# Shaping a nanobody against Cmr5

Our target is the CRISPR type III-B protein Cmr5: MSNSMAQANLDRLAAQHAQNIIRRLVDEDKDGKDRTDSKEIKKAASSADNTVTKALGVLQENGVYACFLYLKAKEKENGDVVIEEMLNLLDRLGFGWNKPEDENGRVDISAEAVLKHVTEKVTANLERLLLAKETLEQMLIYARYGAKTRG

Our starting binder is this nanobody: EVQLVESGGGLVQPGGSLRLSCAASGFTFSSYYMSWVRQAPGKGLEWIGEINTDSSTIYNPSLKSLVTISRDNSKNTLYLQMNSLRAEDTATYYCTAAEPDAKVFQEENYYWGQGTTVTVSS

The predicted pose of the binder on its target:
């Protein structure tokens, strides 16, 4: 696959995971049920917008590790959703990074597991780290647009 | 064996509309994500949007008001409807197909057509 074709696929990946973030934070409640109340949707959209906007700022200024740390430290349940989608996106780049897993084979989003995974896999190669950063930035930019159209 | 053949390109005036088609063969069409990608002269590839196996769609946010992607699984055909065309929409438009689990930087089941050229000009 040429570098040009890879870029188009990276854009697609960013859009898919951004849409997942907005569906999970705004279109669905914490139990996975569709929200139907327009006031609840607007509140959830504002909350999602705040989360992804701040995460994007940390990512742009301080990098991938800092972004994961910020989301774990400051963004509670919204942060966990964003972290899961970030990890899914990164695995789908195809570098063999996988995802941190708990004893049941589910994604382990504990702070210790996530930050160890980022340090050992994602930051280990500078070229891949830069690509990861740019793709996650695009995902968060798309998520901001998705949140704003709901609000 | 796998073929994706785009058609419907041509010259169109600014403000006009155009529908592109992509005829697919050599794979189980209904099981693949289908996408449109374009390349303006001298520019890189720009992803337009995709349509899932259940016909749900995701669009590039900067293009979503201008395009509509649909599929007809009974005819193995993907469509791109474009409206309110501008000179900057001049490009070669490509149809692509991927398995849902395809990873970007691995040997892959990404398939590409040869493209159809759209020119938006007075």
């Amino acid at each position: 696959m040429s570098n040009s074709m890879a870029q188009a696929n990276l854009d697609r990946l960013a859009a898919q995971h951004a849409q997942n973030i907005i569906r999970r934070l705004v279109d669905e409640d914490k139990d996975g049920k569709d929200r139907t109340d327009s006031k609840e949707i607007k509140k959830a959209a504002s909350s999602a917008d705040n989360t992804v906007t701040k995460a994007l700022g940390v990512l742009q200024e301080n990098g991938v590790y800092a972004c994961f740390l910020y989301l774990k430290a400051k963004e509670k349940e919204n942060g966990d959703v964003v972290i899961e989608e970030m990890l899914n996106l990164l695995d789908r780049l195809g570098f063999g990074w996988n995802k941190p897993e708990d004893e049941n084979g589910r994604v382990d989003i504990s702070a210790e597991a996530v930050l160890k995974h980022v340090t050992e896999k994602v930051t280990a190669n500078l070229e891949r780290l830069l690509l990861a950063k740019e793709t996650l930035e695009q995902m968060l930019i798309y998520a901001r647009y998705g949140a704003k159209t709901r609000g | 064996e796998v073929q994706l053949v785009e058609s419907g390109g041509g010259l169109v005036q600014p403000g006009g509309s155009l529908r592109l088609s992509c005829a697919a063969s050599g794979f189980t069409f209904s099981s693949y994500y289908m996408s449109w990608v374009r390349q303006a002269p001298g520019k890189g590839l720009e992803w337009i949007g995709e349509i899932n196996t259940d016909s749900s769609t995701i669009y590039n946010p900067s293009l979503k008001s201008l395009v509509t992607i649909s599929r007809d699984n009974s005819k193995n055909t993907l469509y791109l409807q474009m409206n309110s065309l501008r000179a900057e929409d001049t490009a070669t438009y490509y149809c692509t197909a991927a398995e849902p689990d395809a990873k970007v930087f691995q040997e892959e089941n990404y398939y590409w057509g040869q493209g159809t050229t759209v020119t938006v000009s007075s």

Nothing here is measured: every structure and outcome is a computed prediction. Numbering runs sequentially along each chain, without an antibody scheme.

The site is mostly helical. The nanobody's framework lies against target Ser4, Met5, Ala8, Asp11, Arg12 and Ala15, and reaches Tyr142 and Tyr145. Its CDR2 loop meets the target between Arg12 and Gln19, while CDR3 spans the target's N-terminal residues and the stretch from Asp91 to Phe95. Each round mutates the best design so far, which we call the parent sequence.

## Round 1: Val104→Trp

The Val104→Trp variant is predicted to bind less avidly than the parent sequence. This CDR3 valine nestles among target Ala6, Asn9, Leu10 and Leu93, its backbone hydrogen-bonded to that of Arg92. With tryptophan, the binder cannot be placed reliably, perhaps because the ring is too bulky.

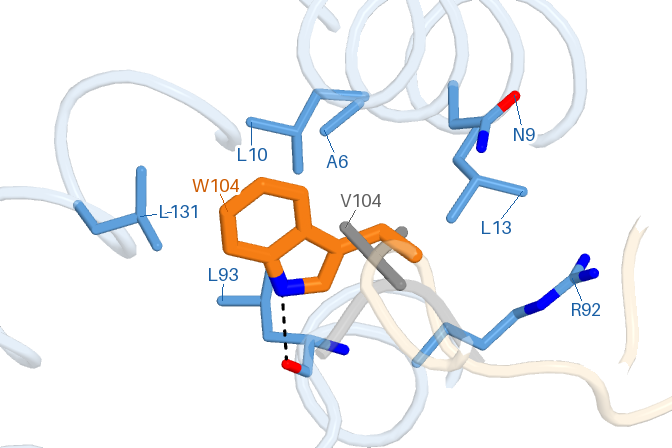
Val104→Trp, old side chain in gray and new in orange, with target Ala6, Asn9, Leu10, Arg92 and Leu93 in blue. Throughout, dashed lines are the polar contacts of just the one model drawn; some don't hold up in repeat predictions, and the text doesn't count them.

## Round 2: Ser55→Gly

The modelled interface for Ser55→Gly is about as good as the parent's. Neither residue at this CDR2 position keeps contact with Cmr5, and serine stays.

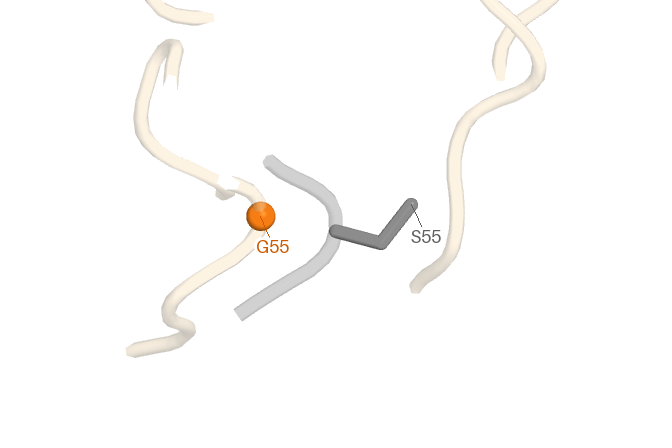
Ser55→Gly, with no target residue close enough to draw.

## Round 3: Tyr110→Thr

If we apply Tyr110→Thr, predicted binding goes down. This CDR3 tyrosine rests against target Met1 and Asn9 and hydrogen-bonds to Arg12. Threonine also has a hydroxyl but probably lacks the reach, and the binder's placement becomes uncertain.

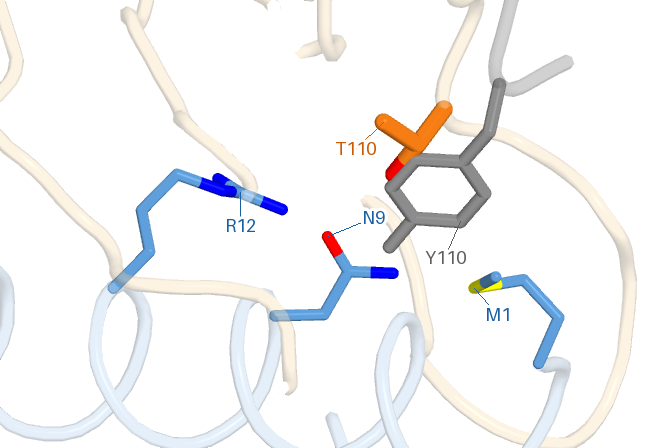
Tyr110→Thr with target Met1, Asn9 and Arg12.

## Round 4: Val104→Gln

A quick look at Val104→Gln: it seems to hurt predicted binding, and no dependable complex emerges. A longer, polar side chain may fit poorly where valine meets target Leu10 and Leu93.

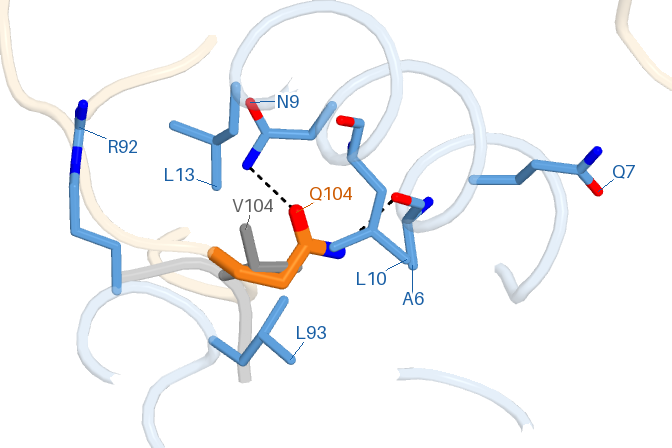
Val104→Gln among target Ala6, Asn9, Leu10 and Leu93.

## Round 5: Val104→Met

The Val104→Met variant is expected to lose affinity. Methionine is hydrophobic, like the target leucines beside it, yet the docking is again unresolved. What tryptophan, glutamine and methionine share is being larger than valine, which points to limited room.

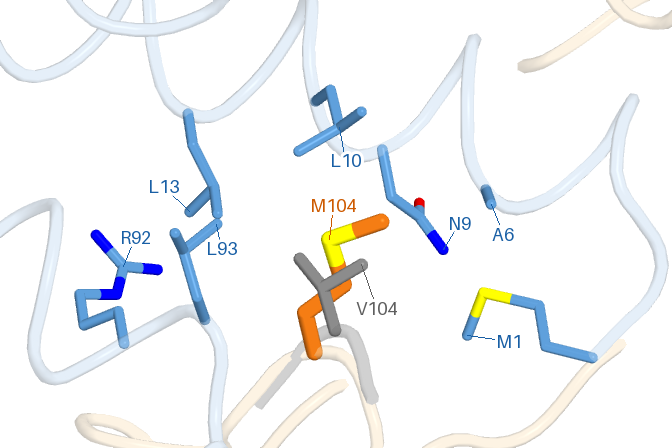
Val104→Met among target Ala6, Asn9, Leu10 and Leu93.

## Round 6: Tyr110→Asp

The Tyr110→Asp variant is predicted to bind less avidly than the parent sequence. Aspartate could in principle pair with target Arg12, but no convincing arrangement appears. Charge apparently cannot replace tyrosine's reach and its packing against target Met1 and Asn9.

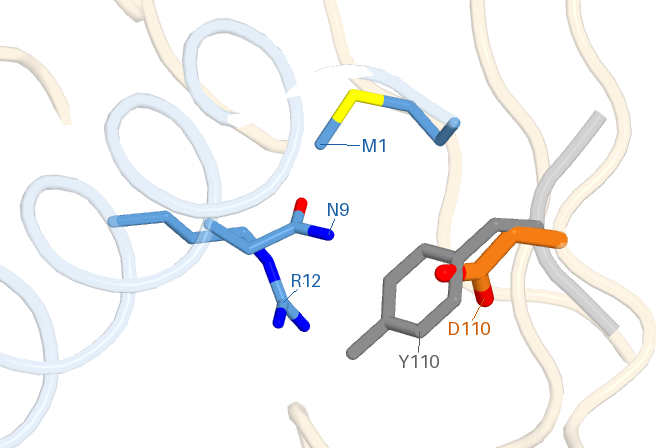
Tyr110→Asp with target Met1, Asn9 and Arg12.

## Round 7: Asn52→Thr

The modelled interface for Asn52→Thr is better than the parent's. Neither side chain at this CDR2 position steadily touches Cmr5, so the contacts do not explain the gain. Thr52 joins the parent sequence.

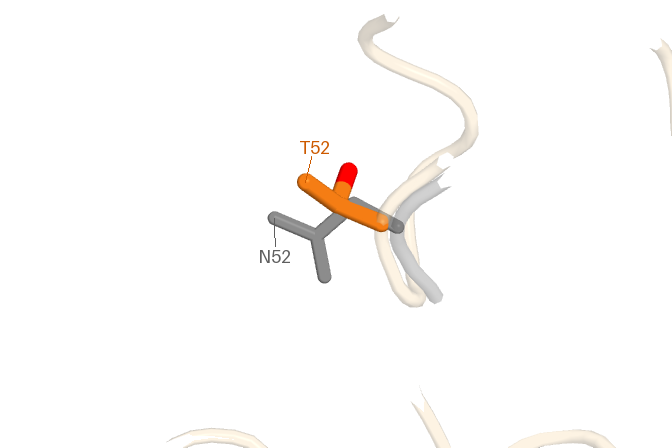
Asn52→Thr, with no target residue near enough to show.

## Round 8: Gln106→Gly

If we apply Gln106→Gly, predicted binding stays about flat. The CDR3 glutamine leans on target Gly94, which glycine only grazes. That contact seems to matter little, and we keep glutamine.

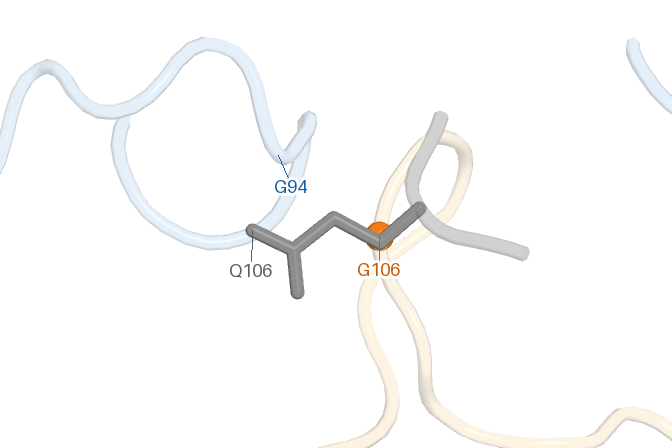
Gln106→Gly beside target Gly94.

## Round 9: Ile58→Pro

Now Ile58→Pro: it seems to hurt predicted binding badly. This CDR2 isoleucine covers target Ala15, Gln16 and Gln19, while the proline variant finds no clear position on Cmr5. Proline may both give up that fit and distort the binder's backbone.

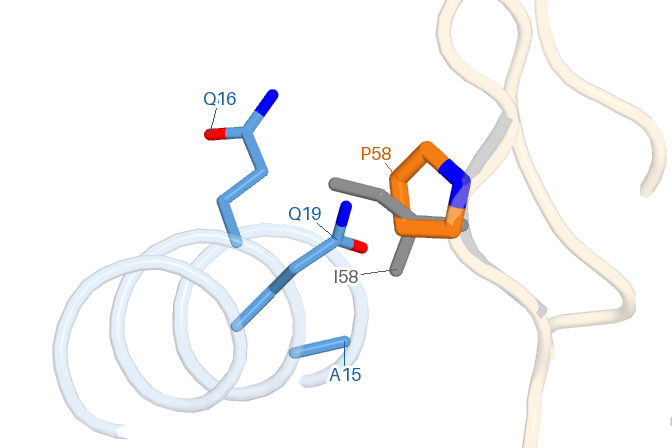
Ile58→Pro laid onto the earlier design's pose, with target Ala15, Gln16 and Gln19.

## Round 10: Val104→Ala

The Val104→Ala variant is expected to gain affinity. In the current parent, valine contacts target Asn9 and Leu10. Alanine keeps Leu10 and the backbone bond to target Arg92, and its own backbone now hydrogen-bonds to Asn9. Binder Phe105 loses its backbone bond to target Leu93, but the smaller side chain plausibly lets the loop sit more comfortably. We carry Ala104 forward.

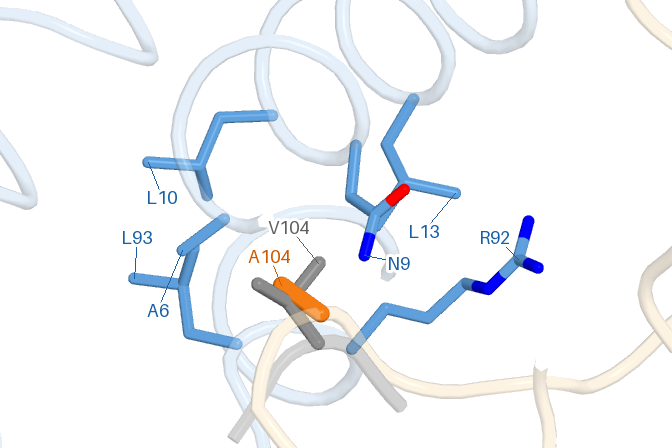
Val104→Ala with target Asn9, Leu10, Arg92 and Leu93.

## Round 11: Gln106→Glu

The Gln106→Glu variant is predicted to bind about as well as the parent sequence. By now this glutamine has no lasting target contact, and glutamate finds none either, so the parent is unchanged.

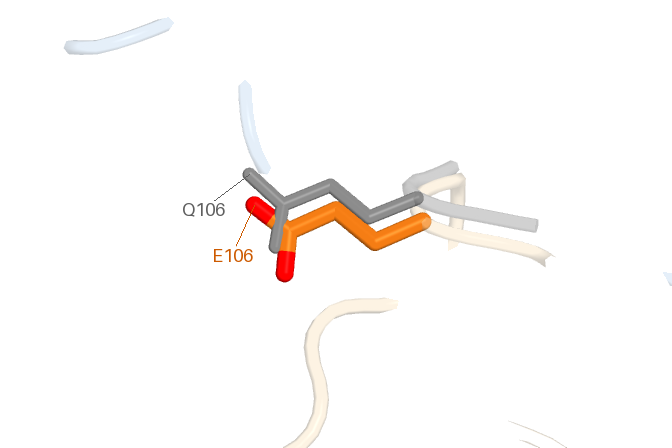
Gln106→Glu, with no target residue within drawing distance.

## Round 12: Tyr110→Phe

The modelled interface for Tyr110→Phe is far worse than the parent's. This mutation removes only the hydroxyl. The ring still lies against target Asn9, but the hydrogen bond to target Arg12 disappears. Together with threonine and aspartate, this suggests the position needs a hydroxyl held out at the end of a ring.

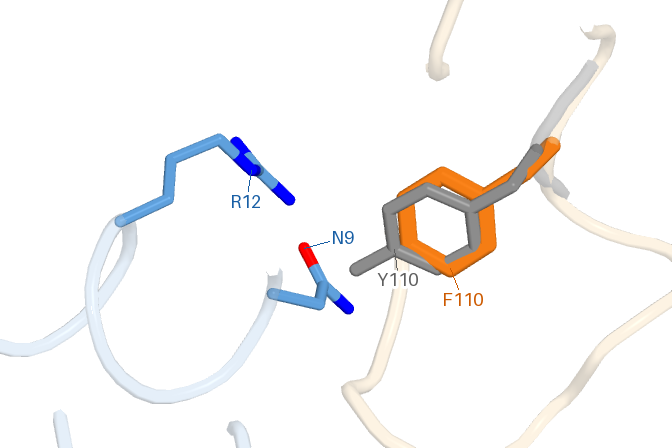
Tyr110→Phe with target Asn9 and Arg12.

## Round 13: Glu50→Ala

If we apply Glu50→Ala, predicted binding falls sharply. This CDR2 glutamate lies against target Arg12 and Gln16, forming a salt bridge with the first and a hydrogen bond with the second. Alanine can form neither, and the complex becomes uncertain.

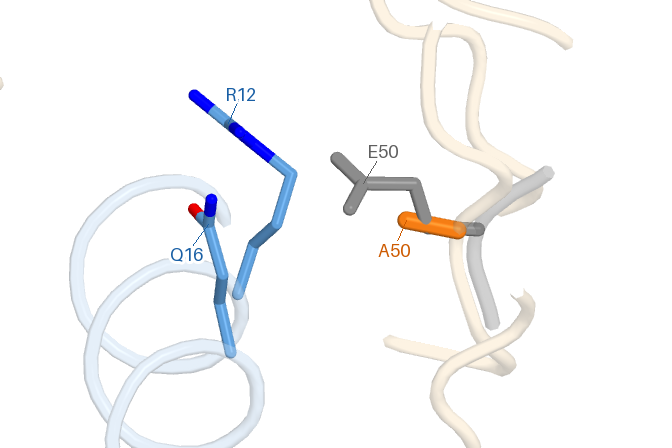
Glu50→Ala with target Arg12 and Gln16.

## Round 14: Glu50→Tyr

A quick look at Glu50→Tyr: it seems to damage predicted binding severely, leaving no trustworthy placement. Tyrosine can hydrogen-bond, but like alanine it offers target Arg12 no negative charge. The carboxylate is probably what matters.

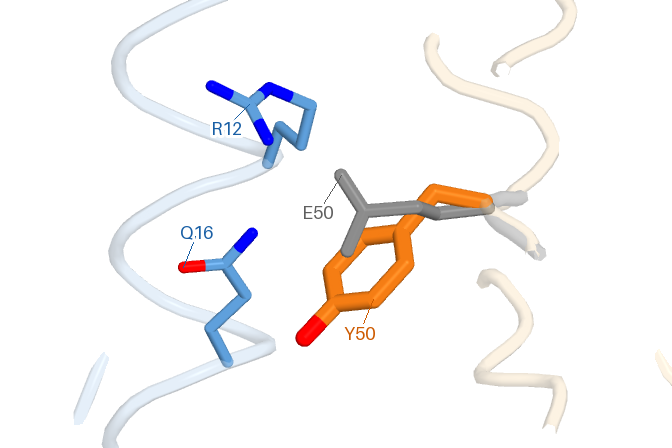
Glu50→Tyr laid onto the earlier design's pose, with target Arg12 and Gln16.

## Round 15: Ala104→Gln

The Ala104→Gln variant is expected to lose a great deal of affinity. Yet glutamine hydrogen-bonds to target Asn9 and the Ala6 backbone, touches Leu10 and Leu93, and keeps the Arg92 backbone bond. Binder Thr57, Phe105 and Gln106 also gain contacts.

However, Phe105 loses its packing against target Ala6 and Leu10. The larger residue may be displacing its neighbour, and burying an amide costs its bonds to water. Extra contacts need not mean a better fit.

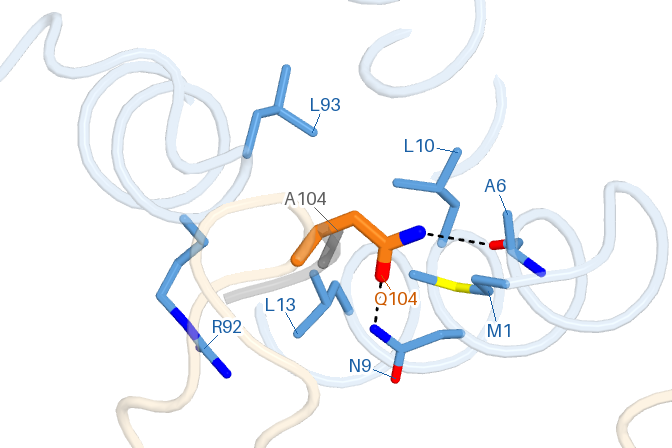
Ala104→Gln among target Ala6, Asn9, Leu10, Arg92 and Leu93.

## Round 16: Ile58→Tyr

The Ile58→Tyr variant is predicted to bind far less avidly than the parent sequence. Tyrosine keeps target Gln19 but loses Ala15 and Gln16. New contacts from binder Leu45 to target Ala8, and from binder Lys103 to target Asp91, do not compensate. As with proline, isoleucine's shape seems to suit this helix better.

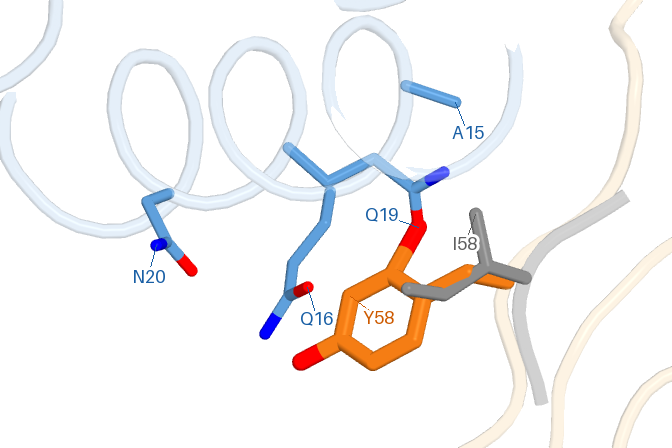
Ile58→Tyr with target Ala15, Gln16, Gln19 and Asn20.

## Round 17: Asp101→Gln

The modelled interface for Asp101→Gln roughly equals the parent's. Either residue at this CDR3 position only brushes target Arg92, so the charge appears to contribute little. Aspartate stays.

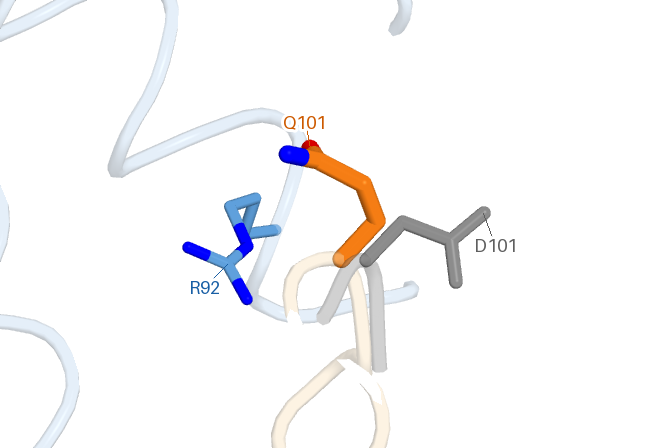
Asp101→Gln beside target Arg92.

## Round 18: Asn109→Ala

If we apply Asn109→Ala, predicted binding rises sharply. Neither residue at this CDR3 position holds a contact with Cmr5. Elsewhere, the backbone of binder Leu45 gains a hydrogen bond to target Ser4, while binder Phe105 leaves target Leu10. An indirect effect on loop shape is possible, but the contacts do not explain so large a gain. We keep Ala109.

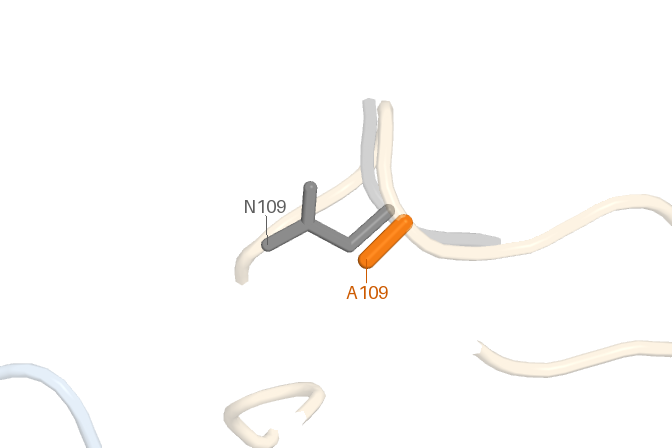
Asn109→Ala, with no target residue close enough to appear.

## Asn52→Thr + Val104→Ala + Asn109→Ala

Our best design carries these mutations: EVQLVESGGGLVQPGGSLRLSCAASGFTFSSYYMSWVRQAPGKGLEWIGEITTDSSTIYNPSLKSLVTISRDNSKNTLYLQMNSLRAEDTATYYCTAAEPDAKAFQEEAYYWGQGTTVTVSS

It is predicted to bind far better than the starting nanobody, and its interface is modelled with confidence.

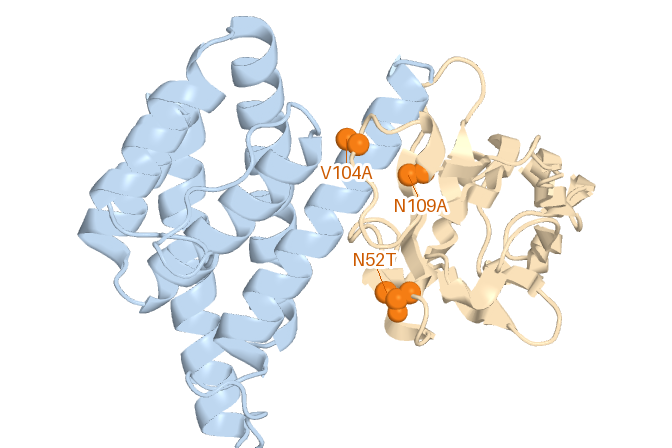
The final complex, target in pale blue and binder in pale orange, with the Thr52, Ala104 and Ala109 side chains as orange spheres.

## What Cmr5 wants from a binder

The predictions favor specific polar partners for target Arg12: a glutamate at binder position 50, which also bonds to target Gln16, and a tyrosine at 110. They favor isoleucine at 58, across target Ala15, Gln16 and Gln19, and a small alanine at 104, where the backbone supplies the hydrogen bonds.

Binder Val37, Leu45, Trp47, Pro61, Phe105 and Trp112 provide the surrounding hydrophobic packing, though none is tested here. Away from direct contact, threonine at 52 and alanine at 109 are favored for unclear reasons, while the mutations tried at 55, 101 and 106 change little.

The predictions argue against removing the charge at 50, dropping the hydroxyl or ring at 110, putting proline or tyrosine at 58, and adding bulk at 104.